# Mutating a minibinder against a T-cell receptor beta chain

The surface covered by our binder was a strand along the edge of the T-cell receptor beta chain V region 3H.25, together with the neighbouring strand near the chain's end. It offered exposed backbone, hydrophobic side chains and some positive charge.

The target sequence: MATRLLCYTVLCLLGARILNSKVIQTPRYLVKGQGQKAKMRCIPEKGHPVVFWYQQNKNNEFKFLINFQNQEVLQQIDMTEKRFSAECPSNSPCSLEIQSSEAGDSALYLCASSLFGTSDYTFGSGTRLLVIGKA

The starting binder, 77 residues long: NEEILVESDEDYSVYVQESDEGSEFSLKADEAVENVHEAEFEYDGKNYTLKVVSKGEEVDEDVVLEKFAKAAEKILQ

Here is the predicted structure of the unmutated complex.
């Protein structure tokens, strides 16, 4: 009885954590002309200080862009530093902004958060960016 | 602002609406109706919501994205 109750307690805590561990990304779909700025937002899971941004291409390959611990950038790729603007303010959603959209930026942009940055990632549903013809 | 039907075929209907900025955008990102897909689009200082409504059970996201592109291009013209 005690062992089964402990298992239920652990599963309930894990289940409650999963159910409450939603990362919220806005907007779901974003259309921009070439040369326009494209800004998207992420609310990380409550209590997760580590936030990640990824770009997922049509071949389902993930490309790391940037991560944060709280408000501070930990790592970013050269493309992100040169072409993007990103922040995670203490009292506002995290944001990722493409300064001048190009056709090659059309992708699913995923935000994830974690407690320690090495495991137990929670992913948002993404922002699908479509960069169209002429600006 | 009133939604305007800009395309309809056997499988999809496409609407355009000049949107109110801000609060709806930030608060409802993951609250989707299963057969309704909305995109945000900005042109000439105005914000639009592009809406693709599927009529069948199967949704092809590539087709939905193509419909968004066509709707946006009509606004550009």
């Amino acid at each position: 009885m005690a062992t089964r109750l402990l298992c239920y307690t652990v599963l309930c805590l894990l289940g409650a954590r999963i159910l409450n561990s939603k990362v919220i990304q806005t907007p779901r779909y974003l259309v921009k002309g070439q040369g326009q700025k494209a800004k998207m937002r992420c609310i990380p899971e409550k209590g997760h200080p580590v936030v990640f941004w990824y770009q997922q291409n049509k071949n389902n390959e993930f490309k790391f862009l940037i991560n944060f611990q709280n408000q501070e950038v930990l790592q970013q790729i050269d493309m992100t530093e040169k072409r993007f603007s990103a922040e995670c303010p203490s009292n506002s959603p995290c944001s990722l902004e493409i300064q001048s959209s190009e056709a090659g930026d059309s992708a699913l942009y995923l935000c994830a958060s974690s407690l320690f940055g090495t495991s137990d990632y929670t992913f948002g549903s993404g922002t699908r960016l479509l960069v169209i013809g002429k600006a | 602002n009133e939604e305007i039907l800009v395309e309809s075929d056997e499988d999809y209907s496409v609407y355009v609406q000049e949107s109110d900025e801000g609060s709806e955008f930030s608060l409802k990102a993951d609250e989707a109706v299963e057969n309704v897909h909305e995109a945000e689009f900005e042109y000439d200082g105005k914000n639009y919501t592009l809406k693709v409504v599927s009529k069948g059970e199967e949704v092809d996201e590539d087709v939905v994205l193509e419909k968004f592109a066509k709707a946006a291009e009509k606004i550009l013209q």

All structures here were computed, and each mutation's effect was inferred from how a prediction model scored the interface, with nothing measured.

The binder's third strand paired with the backbone of target Tyr29 and Val31, while its helix lay against target Tyr29 and Arg128. Each trial mutated the best binder so far, the incumbent.

## Aspartate 30 to tyrosine, alanine 39 to lysine

With these mutations, predicted binding was far weaker. Binder Asp30 had only grazed the target from a loop, whereas Ala39, in the pairing strand, had rested on target Tyr29. No reliable pose remained, and this trial could not separate their effects.

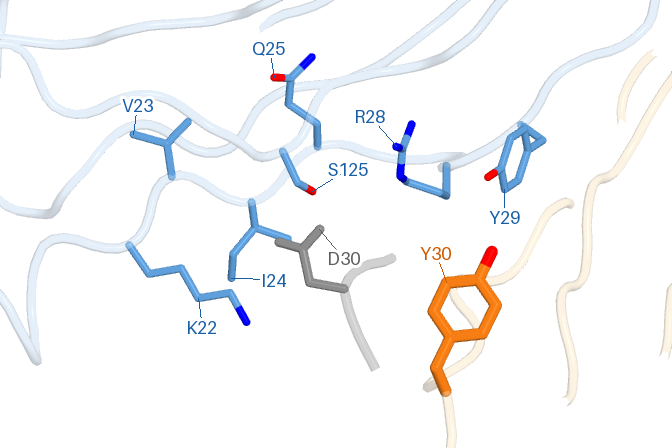
Aspartate 30 to tyrosine, laid onto the earlier pose near target Ile24, Gln25 and Ser125, with the old side chain gray, the new orange and target residues blue. In every panel, a dashed line is a polar contact in that particular model; a bond that most other predictions lack is treated as absent in the text.

## Glutamate 73 to lysine

Lysine here left predicted binding essentially unchanged. This helix position went from brushing target Ile132 to lying against it, and binder Leu76 reached target Ala135, but neither contact brought an advantage.

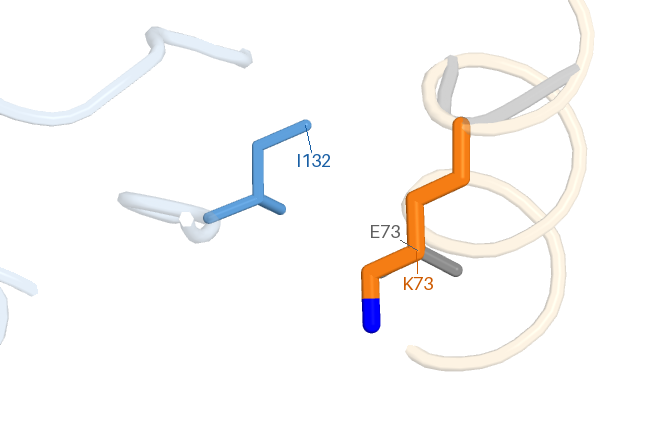
Glutamate 73 to lysine beside target Ile132, with the old binder laid onto the new pose.

## Glutamate 40 to phenylalanine, phenylalanine 68 to tyrosine

This pair was predicted to bind much worse. Binder Glu40 had touched target Pro27 and supplied the backbone pairing, while Phe68 had met target Tyr29. The model found no convincing arrangement afterwards; either the new ring or the added hydroxyl could have been responsible.

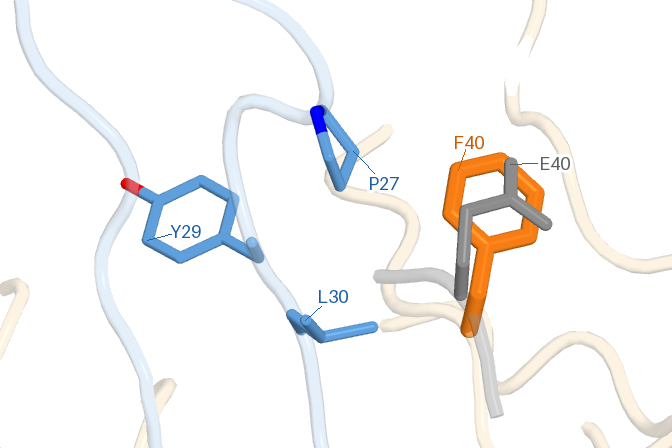
Glutamate 40 to phenylalanine near target Pro27, Tyr29 and Leu30.

## Glutamate 73 to lysine, leucine 76 to phenylalanine

Together, these mutations scored level with the incumbent. Binder Lys73 again met target Ile132. At the helix's end, Phe76 merely skimmed target Gly133, Lys134 and Ala135, engaging little more than leucine had.

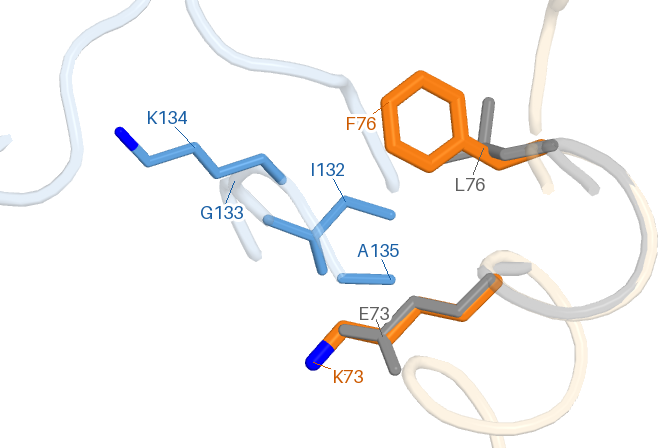
Leucine 76 to phenylalanine and glutamate 73 to lysine, with target Ile132 through Ala135.

## Phenylalanine 25 to leucine, alanine 29 to phenylalanine

Predicted binding hardly moved with these loop mutations. Binder Phe25 had leaned on target Thr26 and Pro27, and Ala29 had grazed target Ile24. Neither replacement kept a steady contact, suggesting that this loop contributed little.

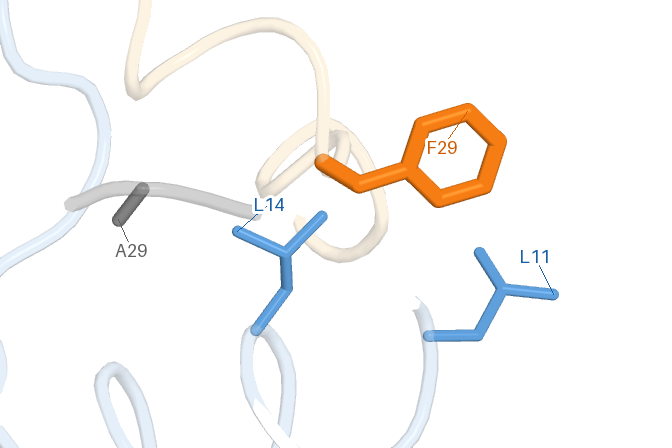
Alanine 29 to phenylalanine near target Leu11 and Leu14, with the old binder laid onto the new pose.

## Phenylalanine 68 to methionine

Methionine was predicted to diminish binding. It still touched target Tyr29, but binder Glu40 and Glu61 lost hydrogen bonds to that tyrosine, and Glu40 left target Pro27. Glu61 gained a salt bridge to target Arg28. The rigid ring had probably braced this region better than a flexible chain could.

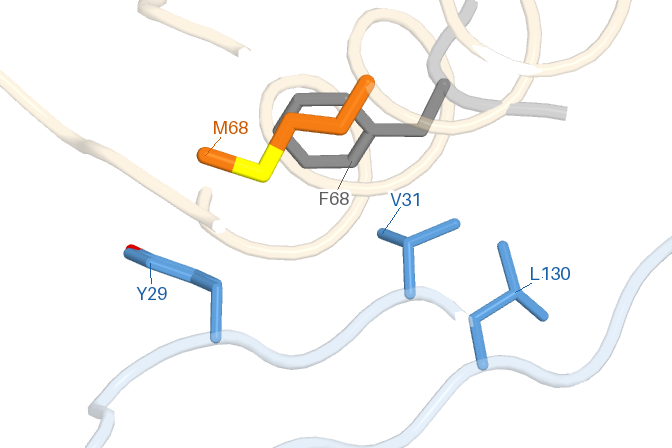
Phenylalanine 68 to methionine among target Tyr29, Val31 and Leu130.

## Glutamate 40 to arginine

Reversing this charge made no real difference to predicted binding. Arginine kept the backbone pairing and the contact with target Pro27, while binder Phe25 picked up target Arg41. Charge apparently mattered little here.

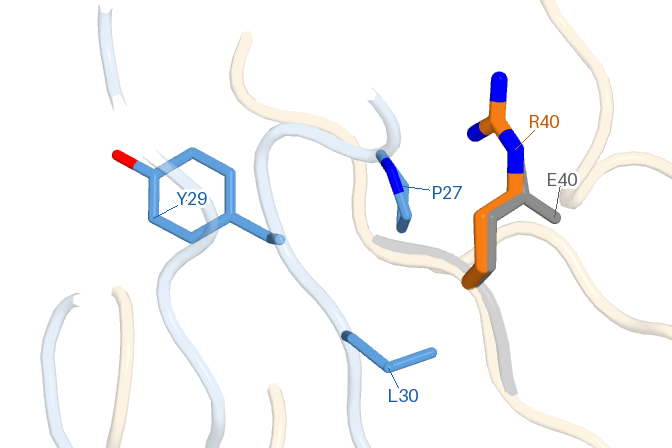
Glutamate 40 to arginine beside target Pro27, Tyr29 and Leu30.

## Serine 26 to asparagine, leucine 65 to phenylalanine

By the score, this variant was greatly inferior, and no dependable pose emerged. Binder Ser26, in a loop, had scarcely reached target Thr26, while Leu65 had nestled against target Tyr29 and Arg128. Crowding by the larger ring was plausible, though not tested alone.

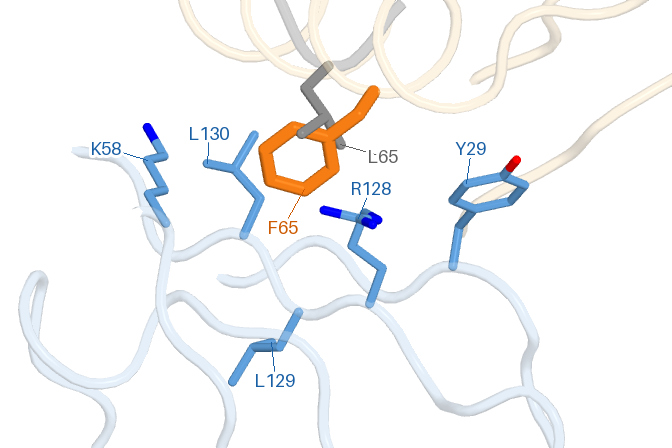
Leucine 65 to phenylalanine near target Tyr29, Arg128 and Leu130.

## Alanine 29 to lysine, glutamate 42 to isoleucine

These mutations sharply weakened predicted binding. Binder Lys29 made no lasting contact. In the pairing strand, Ile42 retained a hydrogen bond with target Gln36 that involved backbone, but could not form glutamate's salt bridge to target Lys32. That loss was a possible cause, although the loop mutation shared suspicion.

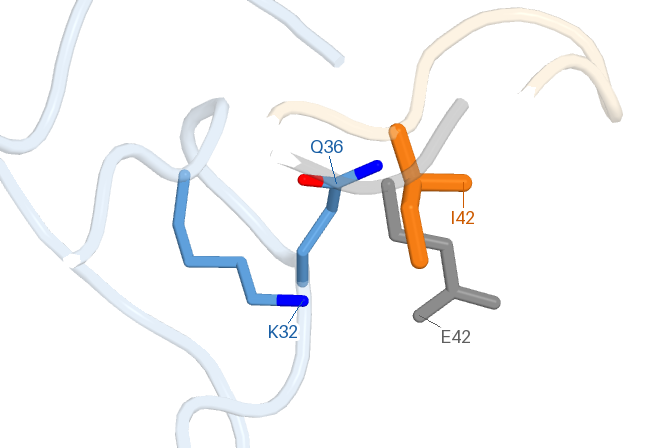
Glutamate 42 to isoleucine beside target Lys32 and Gln36.

## Serine 19 to alanine, glutamate 40 to proline

This pair was predicted to bind better and became the incumbent. Binder position 19, in a loop, held no steady contact before or after. Pro40 kept target Pro27 and added Leu30, while binder Phe68 reached target Val31.

Glutamate's backbone hydrogen bonds were absent from this model, and proline has no amide hydrogen to donate. Its ring may have compensated by fitting the hydrophobic patch and stiffening the strand, but neither mutation was tried alone.

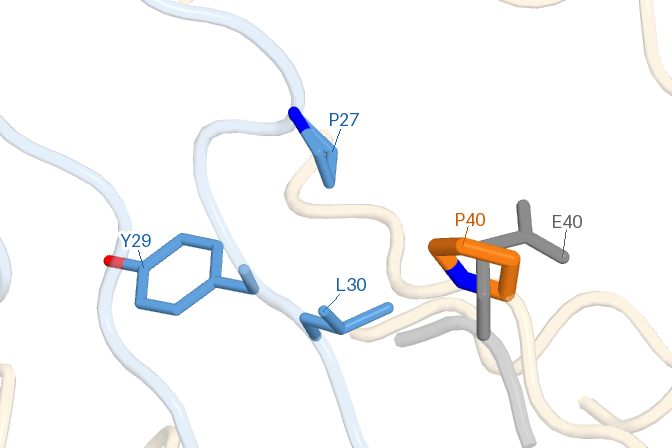
Glutamate 40 to proline with target Pro27, Tyr29 and Leu30.

## Leucine 76 to arginine

Arginine was predicted to boost binding, and we carried it forward with Ala19 and Pro40. Leucine had only brushed target Ile132. Arginine lay along target Ile132 and Ala135 and hydrogen-bonded to the backbone of Gly133 and Lys134. Its reach and donor groups probably suited this exposed tail, offering something leucine and phenylalanine lacked.

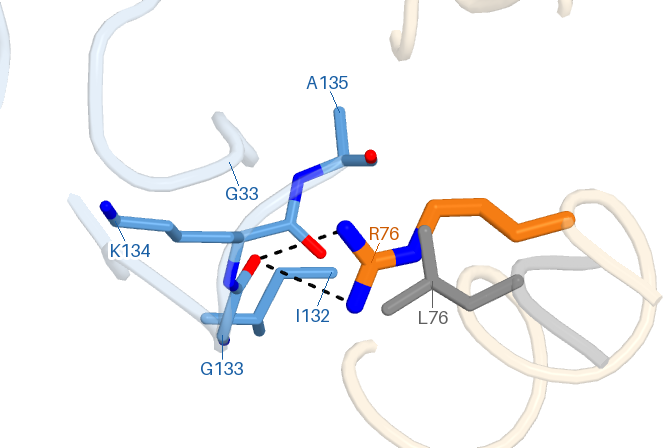
Leucine 76 to arginine beside target Ile132, Gly133, Lys134 and Ala135.

## Alanine 69 to glutamate

The glutamate variant was predicted to bind about as well as the incumbent. From the helix, alanine had grazed target Leu130 and Ile132; glutamate settled against Ile132, with no evident benefit.

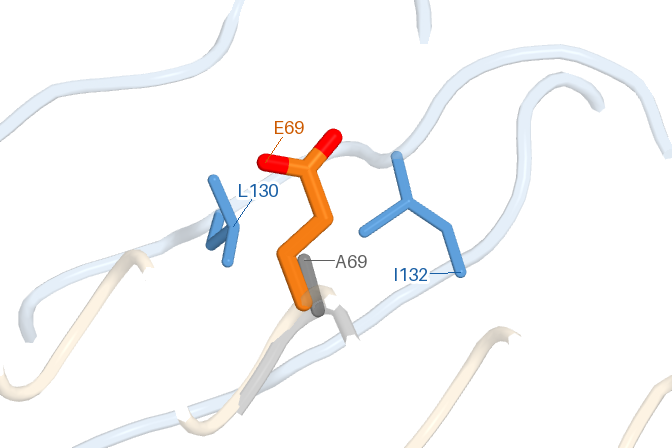
Alanine 69 to glutamate near target Leu130 and Ile132.

## Alanine 39 to lysine

On its own, this mutation made predicted binding far weaker, leaving no trustworthy pose. Alanine's methyl group had sat against target Tyr29, where a long, charged chain probably could not fit. This mutation could therefore have accounted for the first trial's outcome.

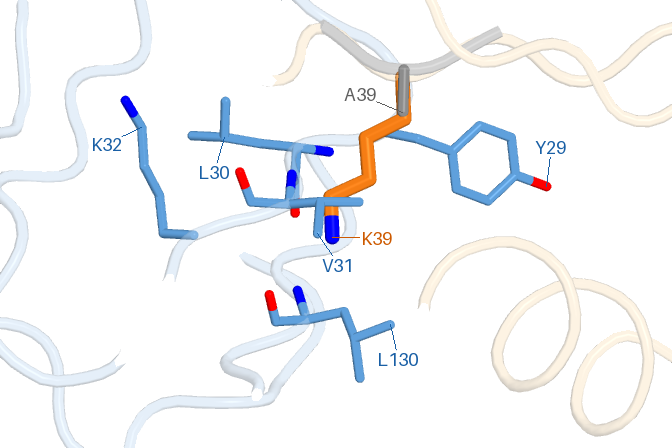
Alanine 39 to lysine, laid onto the earlier pose near target Tyr29, Leu30 and Val31.

## Glutamate 38 to leucine

Leucine neither helped nor hurt predicted binding appreciably. Although this position belonged to the pairing strand, both side chains made only glancing contact with target Tyr29.

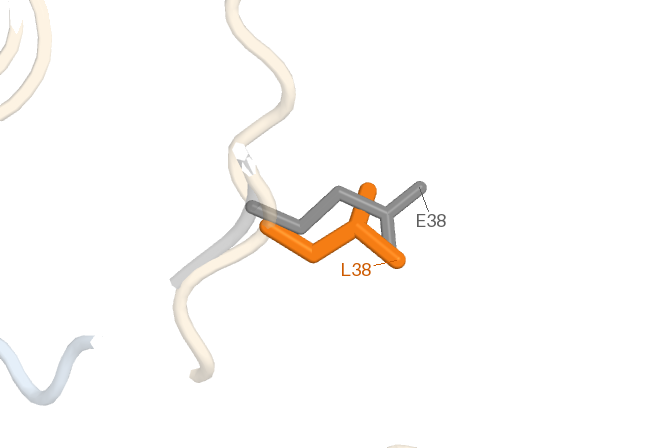
Glutamate 38 to leucine, with no target residue close enough to draw.

## Glutamate 61 to tyrosine

The score stayed about the same with tyrosine. Glutamate had reached from the helix to hydrogen-bond with target Tyr29 and form a salt bridge with target Arg128; tyrosine just brushed them. Binder Glu42 also lost its bridge to target Lys32. These polar links thus seemed dispensable here, casting doubt on the salt-bridge explanation for Ile42.

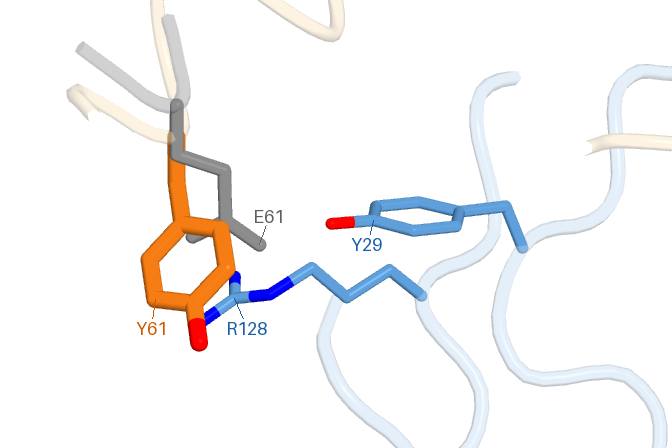
Glutamate 61 to tyrosine beside target Tyr29 and Arg128.

## Glutamate 38 to leucine, alanine 39 to serine

This combination was predicted to bind far worse, and the model could not place it reliably. Since binder Leu38 alone had been tolerated, the result pointed to Ser39. Even a small polar group apparently suited the spot against target Tyr29 poorly.

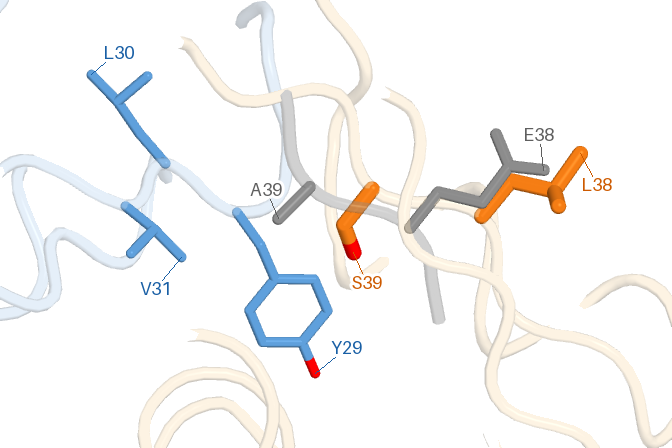
Alanine 39 to serine and glutamate 38 to leucine, laid onto the earlier pose near target Tyr29, Leu30 and Val31.

## Glutamate 38 to asparagine

With asparagine, predicted binding fell steeply. The position lost its slight touch on target Tyr29, and the pose shifted. Binder His37 left target Tyr29 and Pro40 left target Pro27; binder Phe41 exchanged target Ile132 for Tyr29, with which Glu42 now paired its backbone.

The position's own contacts could not explain this. Asparagine generally favors strands less than glutamate or leucine, so it may have unsettled the pairing.

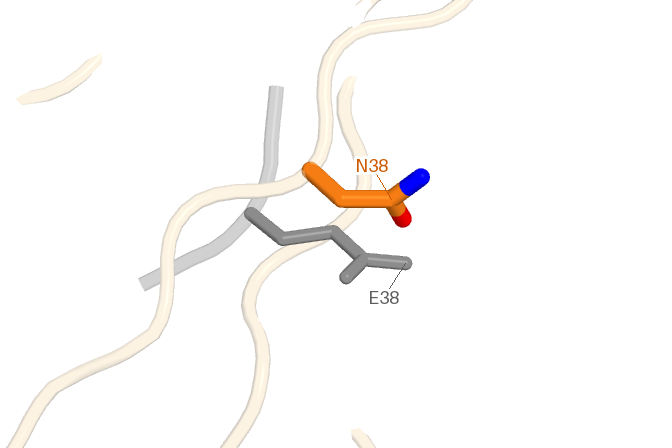
Glutamate 38 to asparagine, with the old binder laid onto the new pose and no target residue close enough to draw.

## Phenylalanine 41 to leucine

Leucine proved markedly inferior by the score. Phenylalanine had spanned target Val31 and Ile132 from the pairing strand, whereas leucine barely reached Val31. Binder Glu42 lost its links to target Lys32 and Gln36, and binder Leu50 left Val31. The broad ring probably anchored this end of the interface.

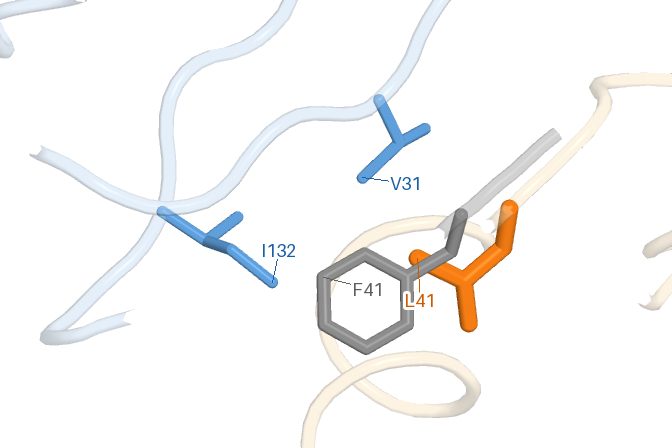
Phenylalanine 41 to leucine beside target Val31 and Ile132.

## What this target wants

The best design combined serine 19 to alanine, glutamate 40 to proline and leucine 76 to arginine. Its predicted binding was far stronger than the starting binder's, with a confidently modelled interface in which binder Pro40 did form a backbone hydrogen bond with target Val31.

The final sequence: NEEILVESDEDYSVYVQEADEGSEFSLKADEAVENVHEAPFEYDGKNYTLKVVSKGEEVDEDVVLEKFAKAAEKIRQ

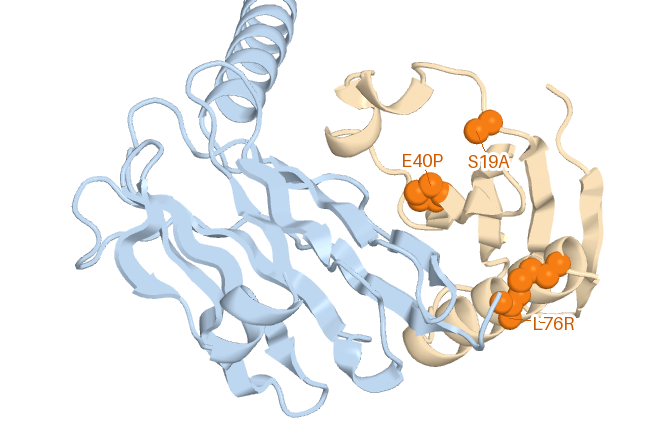
The final complex, with the target pale blue, the binder pale orange and the side chains that differ from the start as orange spheres.

The predictions favored a binder strand lying along target Tyr29 to Lys32, backed by a helix. On the strand, they favored small, nonpolar Ala39 against target Tyr29 and aromatic Phe41 across target Val31 and Ile132. Pro40, by target Pro27 and Leu30, was supported only alongside Ala19. On the helix, they favored Phe68 against target Tyr29 and a long hydrogen-bond donor, Arg76, at the target's tail. Binder Leu65 and Glu42 seemed worth keeping, although their replacements were tested only in pairs.

Extra contact with target Ile132 from binder positions 69 or 73 brought no predicted gain. The choices to avoid were lysine and probably serine at binder position 39, asparagine at 38, and giving up the aromatic rings at 41 or 68.